Designing a minibinder against a PAS domain-containing protein from Pedobacter

Target sequence: MQNFPEICGLLEASSFYYIITVDMNGRYSYTNANYESQFAKVSQGLLGQPYDITMHSDDIATCQQVSAQCFEYPDKLFPATIRKLDGRGGYIFTQWEFRAMFDQTGQPSGVFCIGYDISELMIERDQSRKISEEINAQSSLLEQIVFTQSHTVRAPLTNLIALTRILKKNLHNYQYSGQVADMILSSAARLDEIINDIVSSVRKKTDSLDKED

Starting binder: MRRRRRSDRAARAFRFTLPQLRLFLRLLERFIHRQARQRSGGGGERDRREYRPTLTFLERLFEIFARRLSR

The two are predicted to dock like this:
């Protein structure tokens, strides 16, 4: 059961929702106060006027397609994003849902449309996306630096482990264990240099990222 | 969220694992130099027995660090 007059009454004074109906001749048959106040600037009143006078000409085909879908599937709501004239030579983006209307005899009588301005939402989403992309890029760069440099530590550390095992097994051989101990000292010094290079590289990149606002 | 956790892991490895590894490299250095001084002190066999527990400890610590750096 269709209750469009009741919905129109409930939302007549909405400051957020646009409510319109369009008859089978493509002319406005109802507009709520919010829609009228925003879009009647393009004409002296909207009732009886063609629906396409308030929108970007490229979006007329979208409205026609969505309206056809509404009558093909009369129990469903179909969405459309429509650019509406802002009265200053530009457009605002509006988000709509369309549904077919039928009279008491079951014949098509028009299209019910409910919508709202999405311009502010689109700006906020774009800003949020840009910030997230910058954070991800900075995080990815830092991870790549640490990952690459940390792999350079792994081989010398494995070598140091092997030398320690060799020393432990050869403590009885004083001359050989002394040679292994010297190799351990050399390997430890190189590993310390690698660690210092990693620390310096991360600090330099961190300072660079803080300066690139 | 996943990129935040990667950054946290990298920061943790930088702050906790690498400084700890440098500390243990210094302990290893001190141990090796003590071995060299013991030659002039004449404590050969006793010194060798004292080395085995320290070397086992350092070996295990370095293995732990190698594993941590692989994650």
């Amino acid at each position: 059961m269709q209750n469009f007059p009741e919905i129109c009454g409930l939302l007549e004074a909405s400051s957020f929702y646009y409510i319109i109906t369009v008859d089978m001749n493509g002319r406005y048959s109802y507009t709520n106060a919010n829609y009228e106040s925003q879009f009647a600037k393009v004409s002296q009143g909207l009732l009886g006027q063609p629906y396409d006078i308030t929108m970007h000409s490229d979006d007329i085909a979208t409205c026609q397609q969505v309206s056809a879908q509404c009558f093909e599937y009369p129990d469903k709501l179909f969405p459309a994003t429509i650019r509406k004239l802002d009265g200053r030579g530009g457009y605002i983006f509006t988000q709509w849902e369309f549904r077919a209307m039928f009279d008491q005899t079951g014949q098509p009588s028009g299209v019910f449309c409910i919508g709202y301005d999405i311009s502010e939402l689109m700006i906020e989403r774009d800003q949020s996306r840009k910030i997230s992309e910058e954070i991800n890029a900075q995080s990815s760069l830092l991870e790549q630096i640490v990952f690459t440099q940390s792999h350079t530590v792994r081989a010398p550390l494995t070598n140091l482990i092997a030398l320690t095992r060799i020393l432990k097994k050869n403590l009885h051989n004083y001359q050989y264990s002394g040679q292994v101990a010297d190799m351990i000292l050399s390997s430890a010094a190189r590993l310390d240099e690698i660690i210092n290079d990693i620390v310096s590289s991360v600090r330099k990149k961190t300072d660079s990222l803080d300066k690139e606002d | 969220m996943r990129r935040r956790r990667r950054s946290d892991r990298a920061a943790r490895a930088f702050r906790f694992t690498l400084p700890q590894l440098r500390l243990f490299l210094r302990l290893l250095e001190r141990f090796i130099h003590r071995q060299a001084r013991q030659r002039s002190g004449g404590g050969g066999e006793r010194d060798r027995r004292e080395y085995r527990p320290t070397l086992t400890f350092l070996e295990r610590l370095f293995e732990i660090f190698a594993r941590r750096l692989s994650r």

All structures and binding effects described here come from computation, and none has been measured.

We begin in the binder's second helix. What does p.Glu59Lys do to the starting design?

Prediction: It ranks far lower, and the binder can no longer be placed with confidence. Glu59 forms salt bridges with the target's Arg165 and Lys168. Lysine reverses the charge, probably turning attraction into repulsion. We keep the starting design.

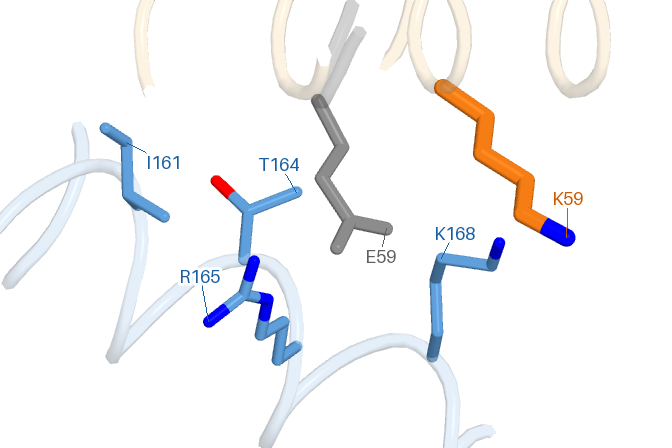
The p.Glu59Lys change near target Arg165 and Lys168, with the old side chain gray, the new one orange and target residues blue. Throughout, dashed lines are the polar contacts of just the one model drawn; only those that persist from model to model count as bonds in the text.

What if we combine p.Leu21Val, p.Leu55Glu, p.Glu63Trp and p.Phe65Leu?

Prediction: The variant falls far behind, with no reliable placement, and is dropped. In the starting binder, Leu21 touches target Leu157 and Ile195, Leu55 lies against Leu167 and Leu171, Glu63 pairs with Arg165, and Phe65 only grazes Leu157. Shortening one leucine, charging another and removing a salt bridge could each be costly, but we cannot separate them here.

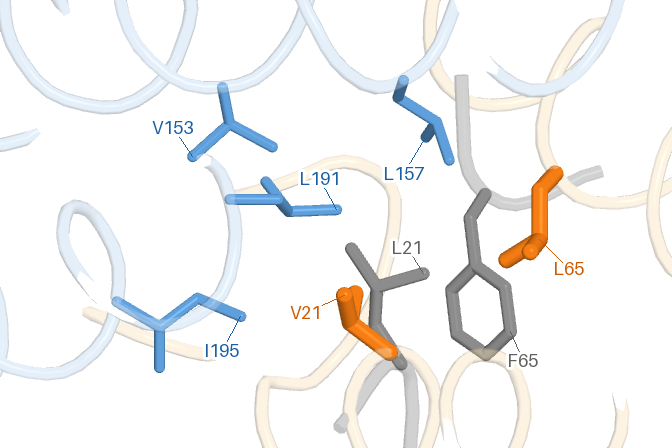
The p.Leu21Val and p.Phe65Leu changes with target Val153, Leu157, Leu191 and Ile195.

How does p.Phe62Met, in the second helix, compare?

Prediction: The modelled interface improves. Phenylalanine rests on the target's Leu157, Leu160 and Ile161. Methionine keeps those partners and also reaches Thr164, although binder Leu28 loses touch with Leu160. A flexible hydrophobic chain may follow this surface better than a rigid ring. This becomes the best design so far.

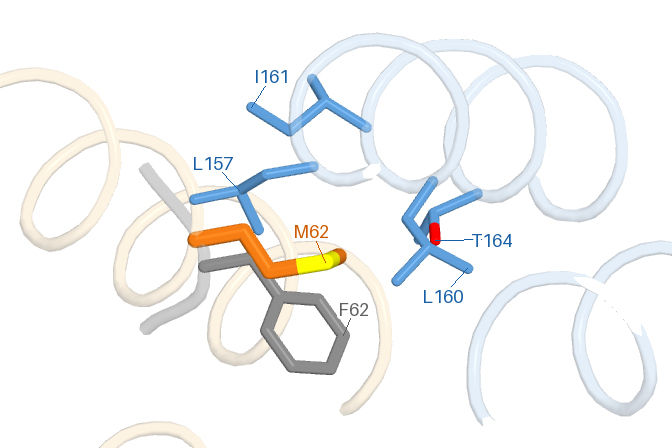
The p.Phe62Met change with target Leu157, Leu160, Ile161 and Thr164.

With Met62 in place, does p.Ala11Val in the first helix matter?

Prediction: The ranking is essentially unchanged. Neither alanine nor valine makes a lasting contact with the target, so the extra bulk apparently has little to work on. The neighboring binder residue Ala10 picks up target Val146 without evident benefit. Ala11 stays.

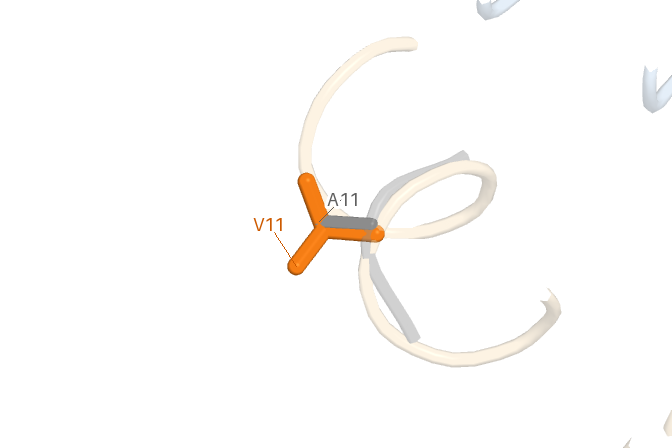
The p.Ala11Val change, with no target residue close enough to be drawn.

What should we expect from p.Leu18Tyr, p.Glu29Phe, p.Glu59Asp and p.Ala66Leu together?

Prediction: Predicted binding is greatly reduced, and no dependable complex emerges. Before the changes, binder Leu18, Glu29 and Ala66 touch target Ile195, Leu185 and Leu157, respectively. Larger replacements may crowd those sites, while aspartate keeps the charge of Glu59 but has less reach toward the target's Arg165 and Lys168. Any of these could contribute, and none is kept.

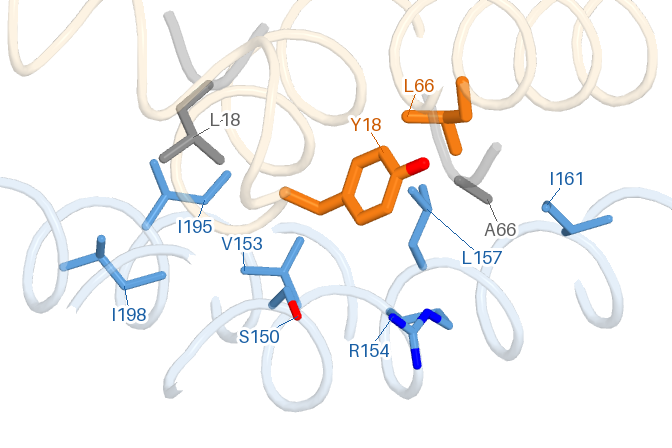
The p.Leu18Tyr and p.Ala66Leu changes laid onto the earlier design's pose, near target Val153, Leu157 and Ile195.

And how does the binder respond to p.Arg6Phe, p.Ile32Leu, p.His33Ser and p.Ala66Gly?

Prediction: It ranks far lower, and its position on the target becomes uncertain. Arg6 has no regular partner, but Ile32 sits against target Ala181, Ile184 and Leu185, His33 against Leu185, and Ala66 against Leu157. The changes reshape or trim this packing, and glycine tends to loosen a helix. Without knowing which matters most, we discard the set.

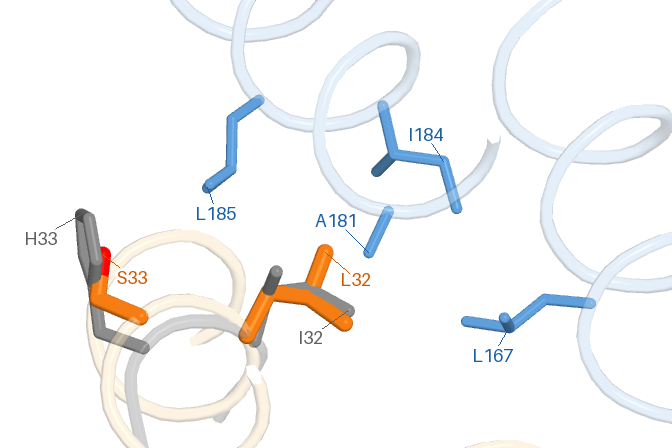
The p.Ile32Leu and p.His33Ser changes with target Leu167, Ala181, Ile184 and Leu185.

Where does p.Arg22Thr, midway along the first helix, leave us?

Prediction: It comes out far behind. Arginine forms a salt bridge with target Asp192 and lies along Ile195 and Asn196. Threonine merely brushes Asp192 and Ile195, and a contact gained between binder Ala10 and target Val146 does not compensate. The loss of both length and charge is the likely cause, so Arg22 remains.

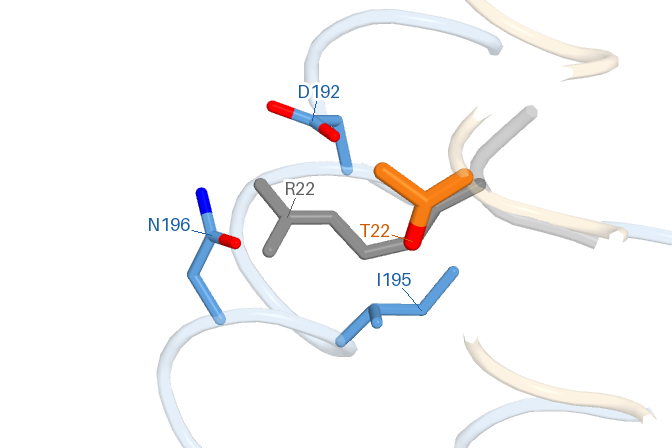
The p.Arg22Thr change with target Asp192, Ile195 and Asn196.

Suppose we make p.Ala10Arg, p.Leu28Gln, p.Arg48Ile and p.Met62Gly at once. What follows?

Prediction: The modelled interface deteriorates sharply, leaving no trustworthy arrangement. In the best design so far, Ala10 touches target Glu143, Leu28 touches Ile184, and Arg48 rests on Leu171 and Tyr174. Glycine removes the side chain that covers the target's Leu157, Leu160, Ile161 and Thr164, and glutamine brings a polar group to a hydrophobic contact. Both are plausible causes, though neither is tested alone. We keep none of the changes.

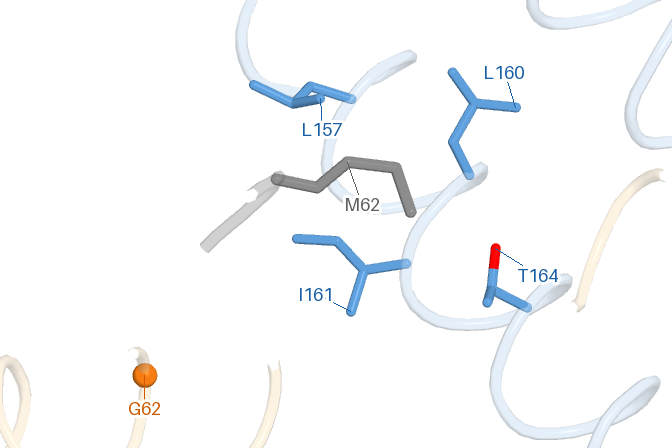
The p.Met62Gly change laid onto the earlier design's pose, with target Leu157, Leu160, Ile161 and Thr164.

What is the effect of p.Ile32Ser by itself?

Prediction: Predicted binding is greatly reduced, and the binder finds no convincing position. Isoleucine covers the nonpolar patch formed by target Ala181, Ile184 and Leu185. Serine is small and polar, and probably leaves that patch poorly covered. Since nothing else changes, this step shows how much the prediction depends on position 32. Ile32 stays.

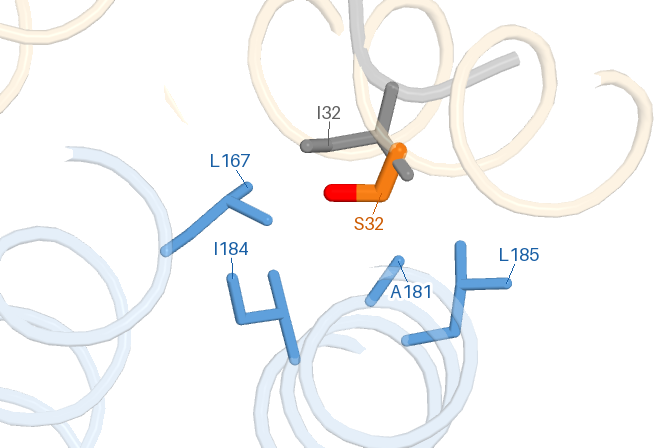
The p.Ile32Ser change with target Leu167, Ala181, Ile184 and Leu185.

How do p.Asp8Arg, p.Arg15Leu, p.Pro19Glu and p.Ala36Lys, all in the first helix, fare as a group?

Prediction: They come out ahead. None of the old residues holds a steady contact, whereas every replacement does. Arg8 forms salt bridges with target Asp210 and Asp213, packs against Leu209 and hydrogen-bonds to its backbone. Leu15 settles on the target's Val199, Val202 and Arg203, Glu19 pairs with Arg203, and Lys36 touches Ala181 and pairs with Asp182. Binder Arg3 also gains target Ser140 and Glu143, while binder Ala11 meets Leu142.

Each new side chain suits its neighbors in charge or hydrophobicity, and removing proline may steady the helix. The credit belongs to the group, which joins Met62 in the best design so far.

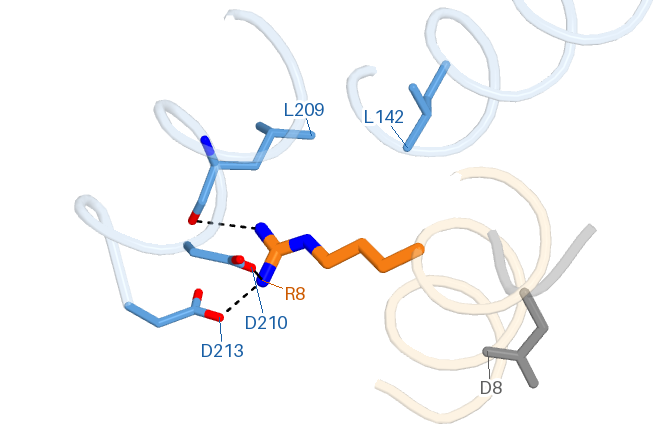
The p.Asp8Arg change, with the old binder laid onto the new pose, near target Leu209, Asp210 and Asp213.

What happens when this design receives p.Leu55Glu alone?

Prediction: It ranks far lower. Leucine nestles among target Thr164, Leu167, Lys168 and Leu171, but glutamate retains only Lys168. The binder's Arg48 and Arg52 lose Leu171 as well. Even with a lysine nearby, this site seems to need hydrophobic packing, which may also help explain the earlier combination containing this change. We retain Leu55.

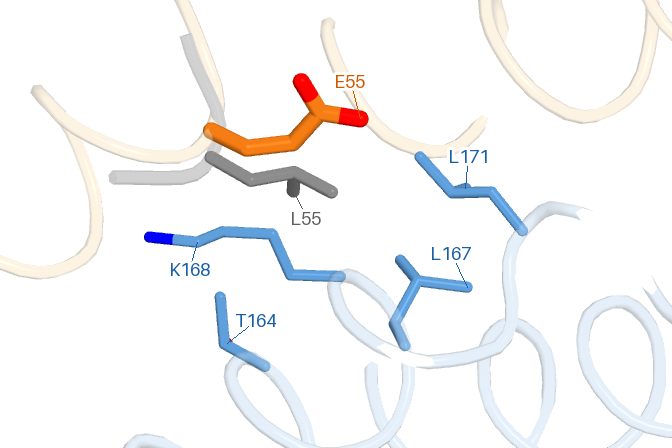
The p.Leu55Glu change with target Thr164, Leu167, Lys168 and Leu171.

What do you make of p.Met1His, p.Ala11Leu, p.Ala66Pro and p.Leu69Met?

Prediction: The variant comes out behind and is set aside. His1 gains target Ile135, and Leu11 reaches Val146 and Val202 in place of Leu142. Pro66 and Met69 keep their predecessors' partners, target Leu157 and Val153, and add backbone hydrogen bonds to Arg154. However, binder Arg8 loses target Leu209, and binder Arg3 loses Ser140. Those losses, or helix strain from proline, may outweigh the gains, but the contacts do not settle it.

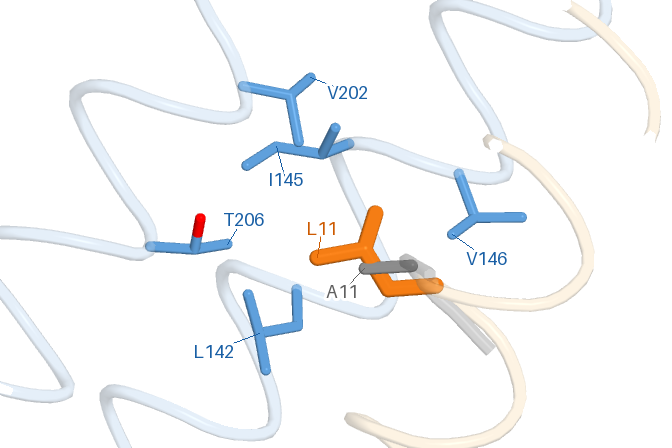
The p.Ala11Leu change with target Leu142, Val146 and Val202.

How does the set p.Ala11Tyr, p.Arg22Phe, p.Ile32Gln and p.Glu59Asp rank?

Prediction: It ranks far lower, with no credible docking. Tyrosine adds bulk beside target Leu142, phenylalanine cannot form the salt bridge to Asp192, glutamine puts a polar group by Ile184 and Leu185, and aspartate shortens the reach to Arg165 and Lys168. Binder positions 22, 32 and 59 have each proved sensitive alone, so several causes are possible. Nothing carries forward.

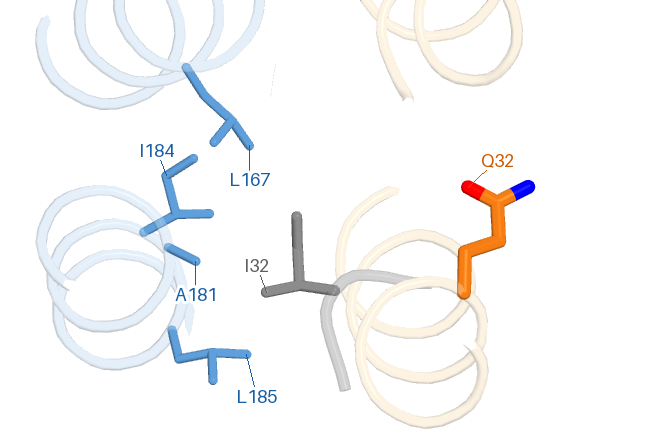
The p.Ile32Gln change laid onto the earlier design's pose, with target Ala181, Ile184 and Leu185.

Consider p.Phe14Tyr, p.Arg22Lys, p.Leu28Asp and p.Leu69Arg. Which way does the design move?

Prediction: Predicted binding is greatly reduced, and the complex cannot be modelled with assurance. Phe14 fits against target Val146, Gln149, Ser150 and Ile198, where an added hydroxyl may be awkward. Leu28 and Leu69 touch target Ile184 and Val153, hydrophobic partners poorly suited to charges. Lysine preserves the charge of Arg22 but perhaps not its hydrogen bond to target Asn196. We cannot assign blame, and we drop all four changes.

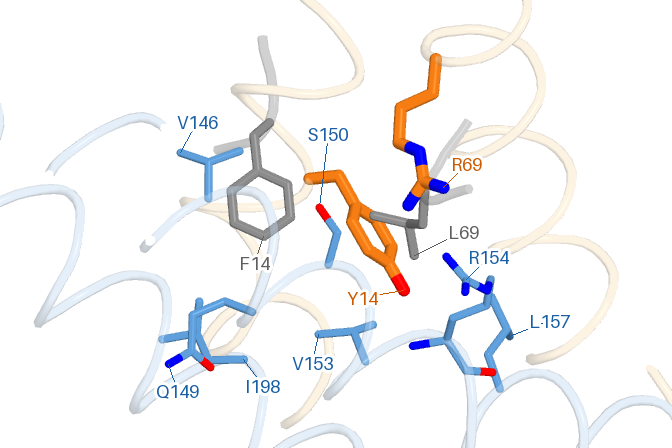
The p.Phe14Tyr and p.Leu69Arg changes laid onto the earlier design's pose, near target Val146, Val153 and Ile198.

What about p.Arg39Leu, near the end of the first helix?

Prediction: The two designs rank about level. Arginine rests on target Tyr174 and hydrogen-bonds to Ser177 and the backbone of Leu171. Leucine gives up those bonds but still rests on Tyr174, adding a backbone hydrogen bond to it. The exchange appears roughly even, and Arg39 stays.

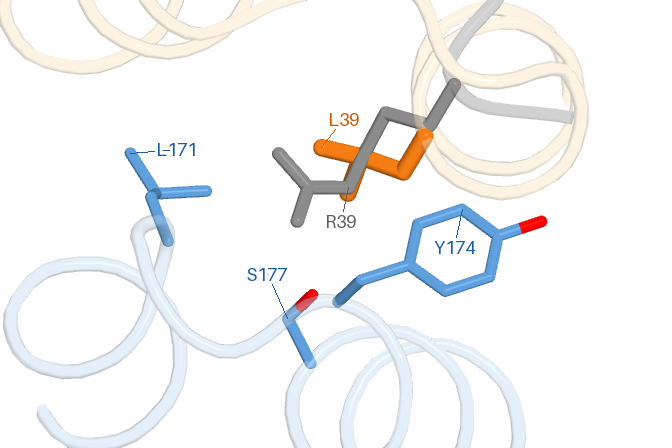
The p.Arg39Leu change, with the old binder laid onto the new pose, near target Leu171, Tyr174 and Ser177.

What comes of p.Arg3Lys, p.Arg48Ile, p.Glu63Ala and p.Phe65Leu together?

Prediction: The modelled interface deteriorates. Lys3 only skims target Asn136 and Ser139, lacking arginine's salt bridge to Glu143, and Ala63 gives up the bridge to Arg165. Ile48 keeps target Leu171 and adds His172, while position 65 still just grazes Leu157. Among other shifts, binder Glu19 separates from target Arg203, and binder Gln20 meets target Phe16 and Tyr116. The lost charge pairs offer a likely explanation, though no change is isolated. The set is not kept.

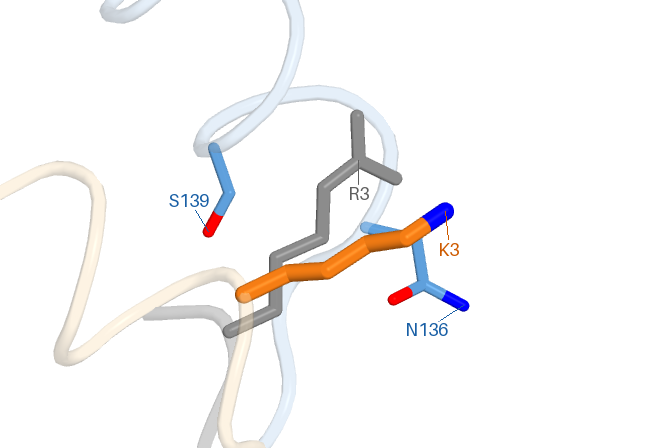
The p.Arg3Lys change, with the old binder laid onto the new pose, near target Asn136 and Ser139.

Does p.Glu50Gln, in the second helix, make a difference?

Prediction: Predicted binding is about the same. Neither side chain engages the target consistently, so removing this charge presumably costs little. Compare Glu59, whose charge has direct partners. We leave Glu50 in place.

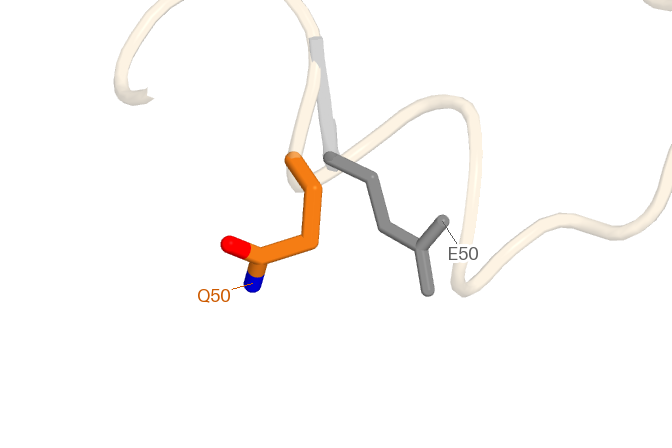
The p.Glu50Gln change, with no target residue near enough to be drawn.

And what does p.Thr56Val do, further along that helix?

Prediction: The ranking hardly moves. Threonine hydrogen-bonds to target Lys168, whereas the similarly shaped valine packs against it. Either contact seems to serve, and Thr56 remains.

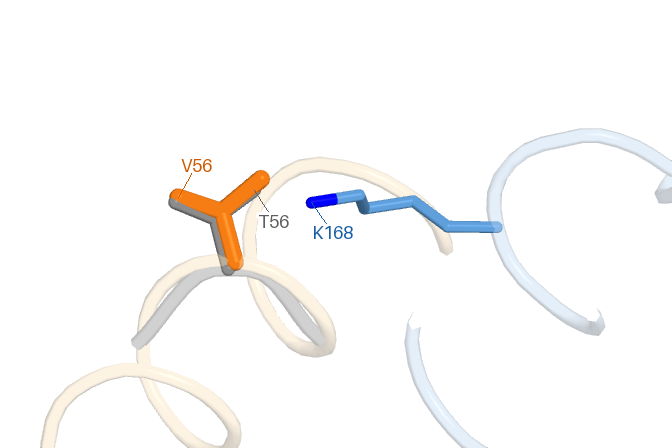
The p.Thr56Val change with target Lys168.

The best design overall carries p.Phe62Met together with p.Asp8Arg, p.Arg15Leu, p.Pro19Glu and p.Ala36Lys. It ranks far higher than the start, and its interface is predicted with confidence.

Final binder: MRRRRRSRRAARAFLFTLEQLRLFLRLLERFIHRQKRQRSGGGGERDRREYRPTLTFLERLMEIFARRLSR

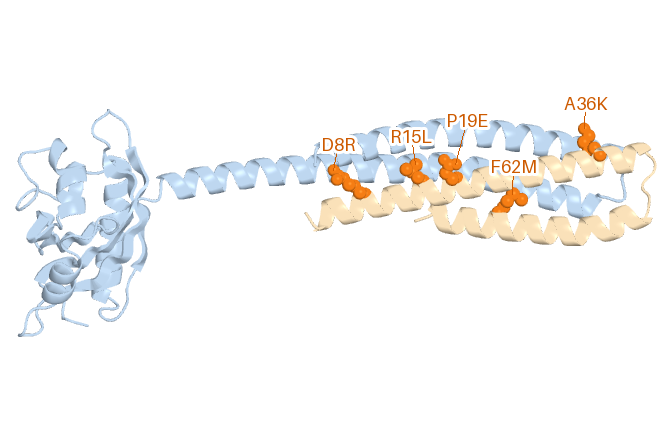
The whole final complex, with the target pale blue, the binder pale orange and side chains that differ from the start as orange spheres.

So what does this target want from a binder? The predictions favor two helices laying hydrophobic side chains along its helical surface. The clearest evidence is for binder Ile32 against target Ala181, Ile184 and Leu185, binder Leu55 against Leu167 and Leu171, and methionine over phenylalanine at binder position 62, against Leu157, Leu160 and Ile161. The binder's Phe14, Leu18, Leu21, Leu25 and Leu28 extend this face, though none is tested alone.

Around that core, the predictions favor long side chains with matching charges, above all binder Arg22 facing target Asp192 and binder Glu59 facing Arg165 and Lys168. The binder's Arg8, Leu15, Glu19 and Lys36 help as a group, engaging target Asp210 and Asp213, Val199 and Val202, Arg203, and Asp182, respectively. Binder positions 11, 39, 50 and 56 tolerate the single changes tried without gaining from them. To preserve predicted binding, avoid putting polar or charged groups into the hydrophobic core, reversing a paired charge, or trading a long salt-bridging side chain for a short neutral one.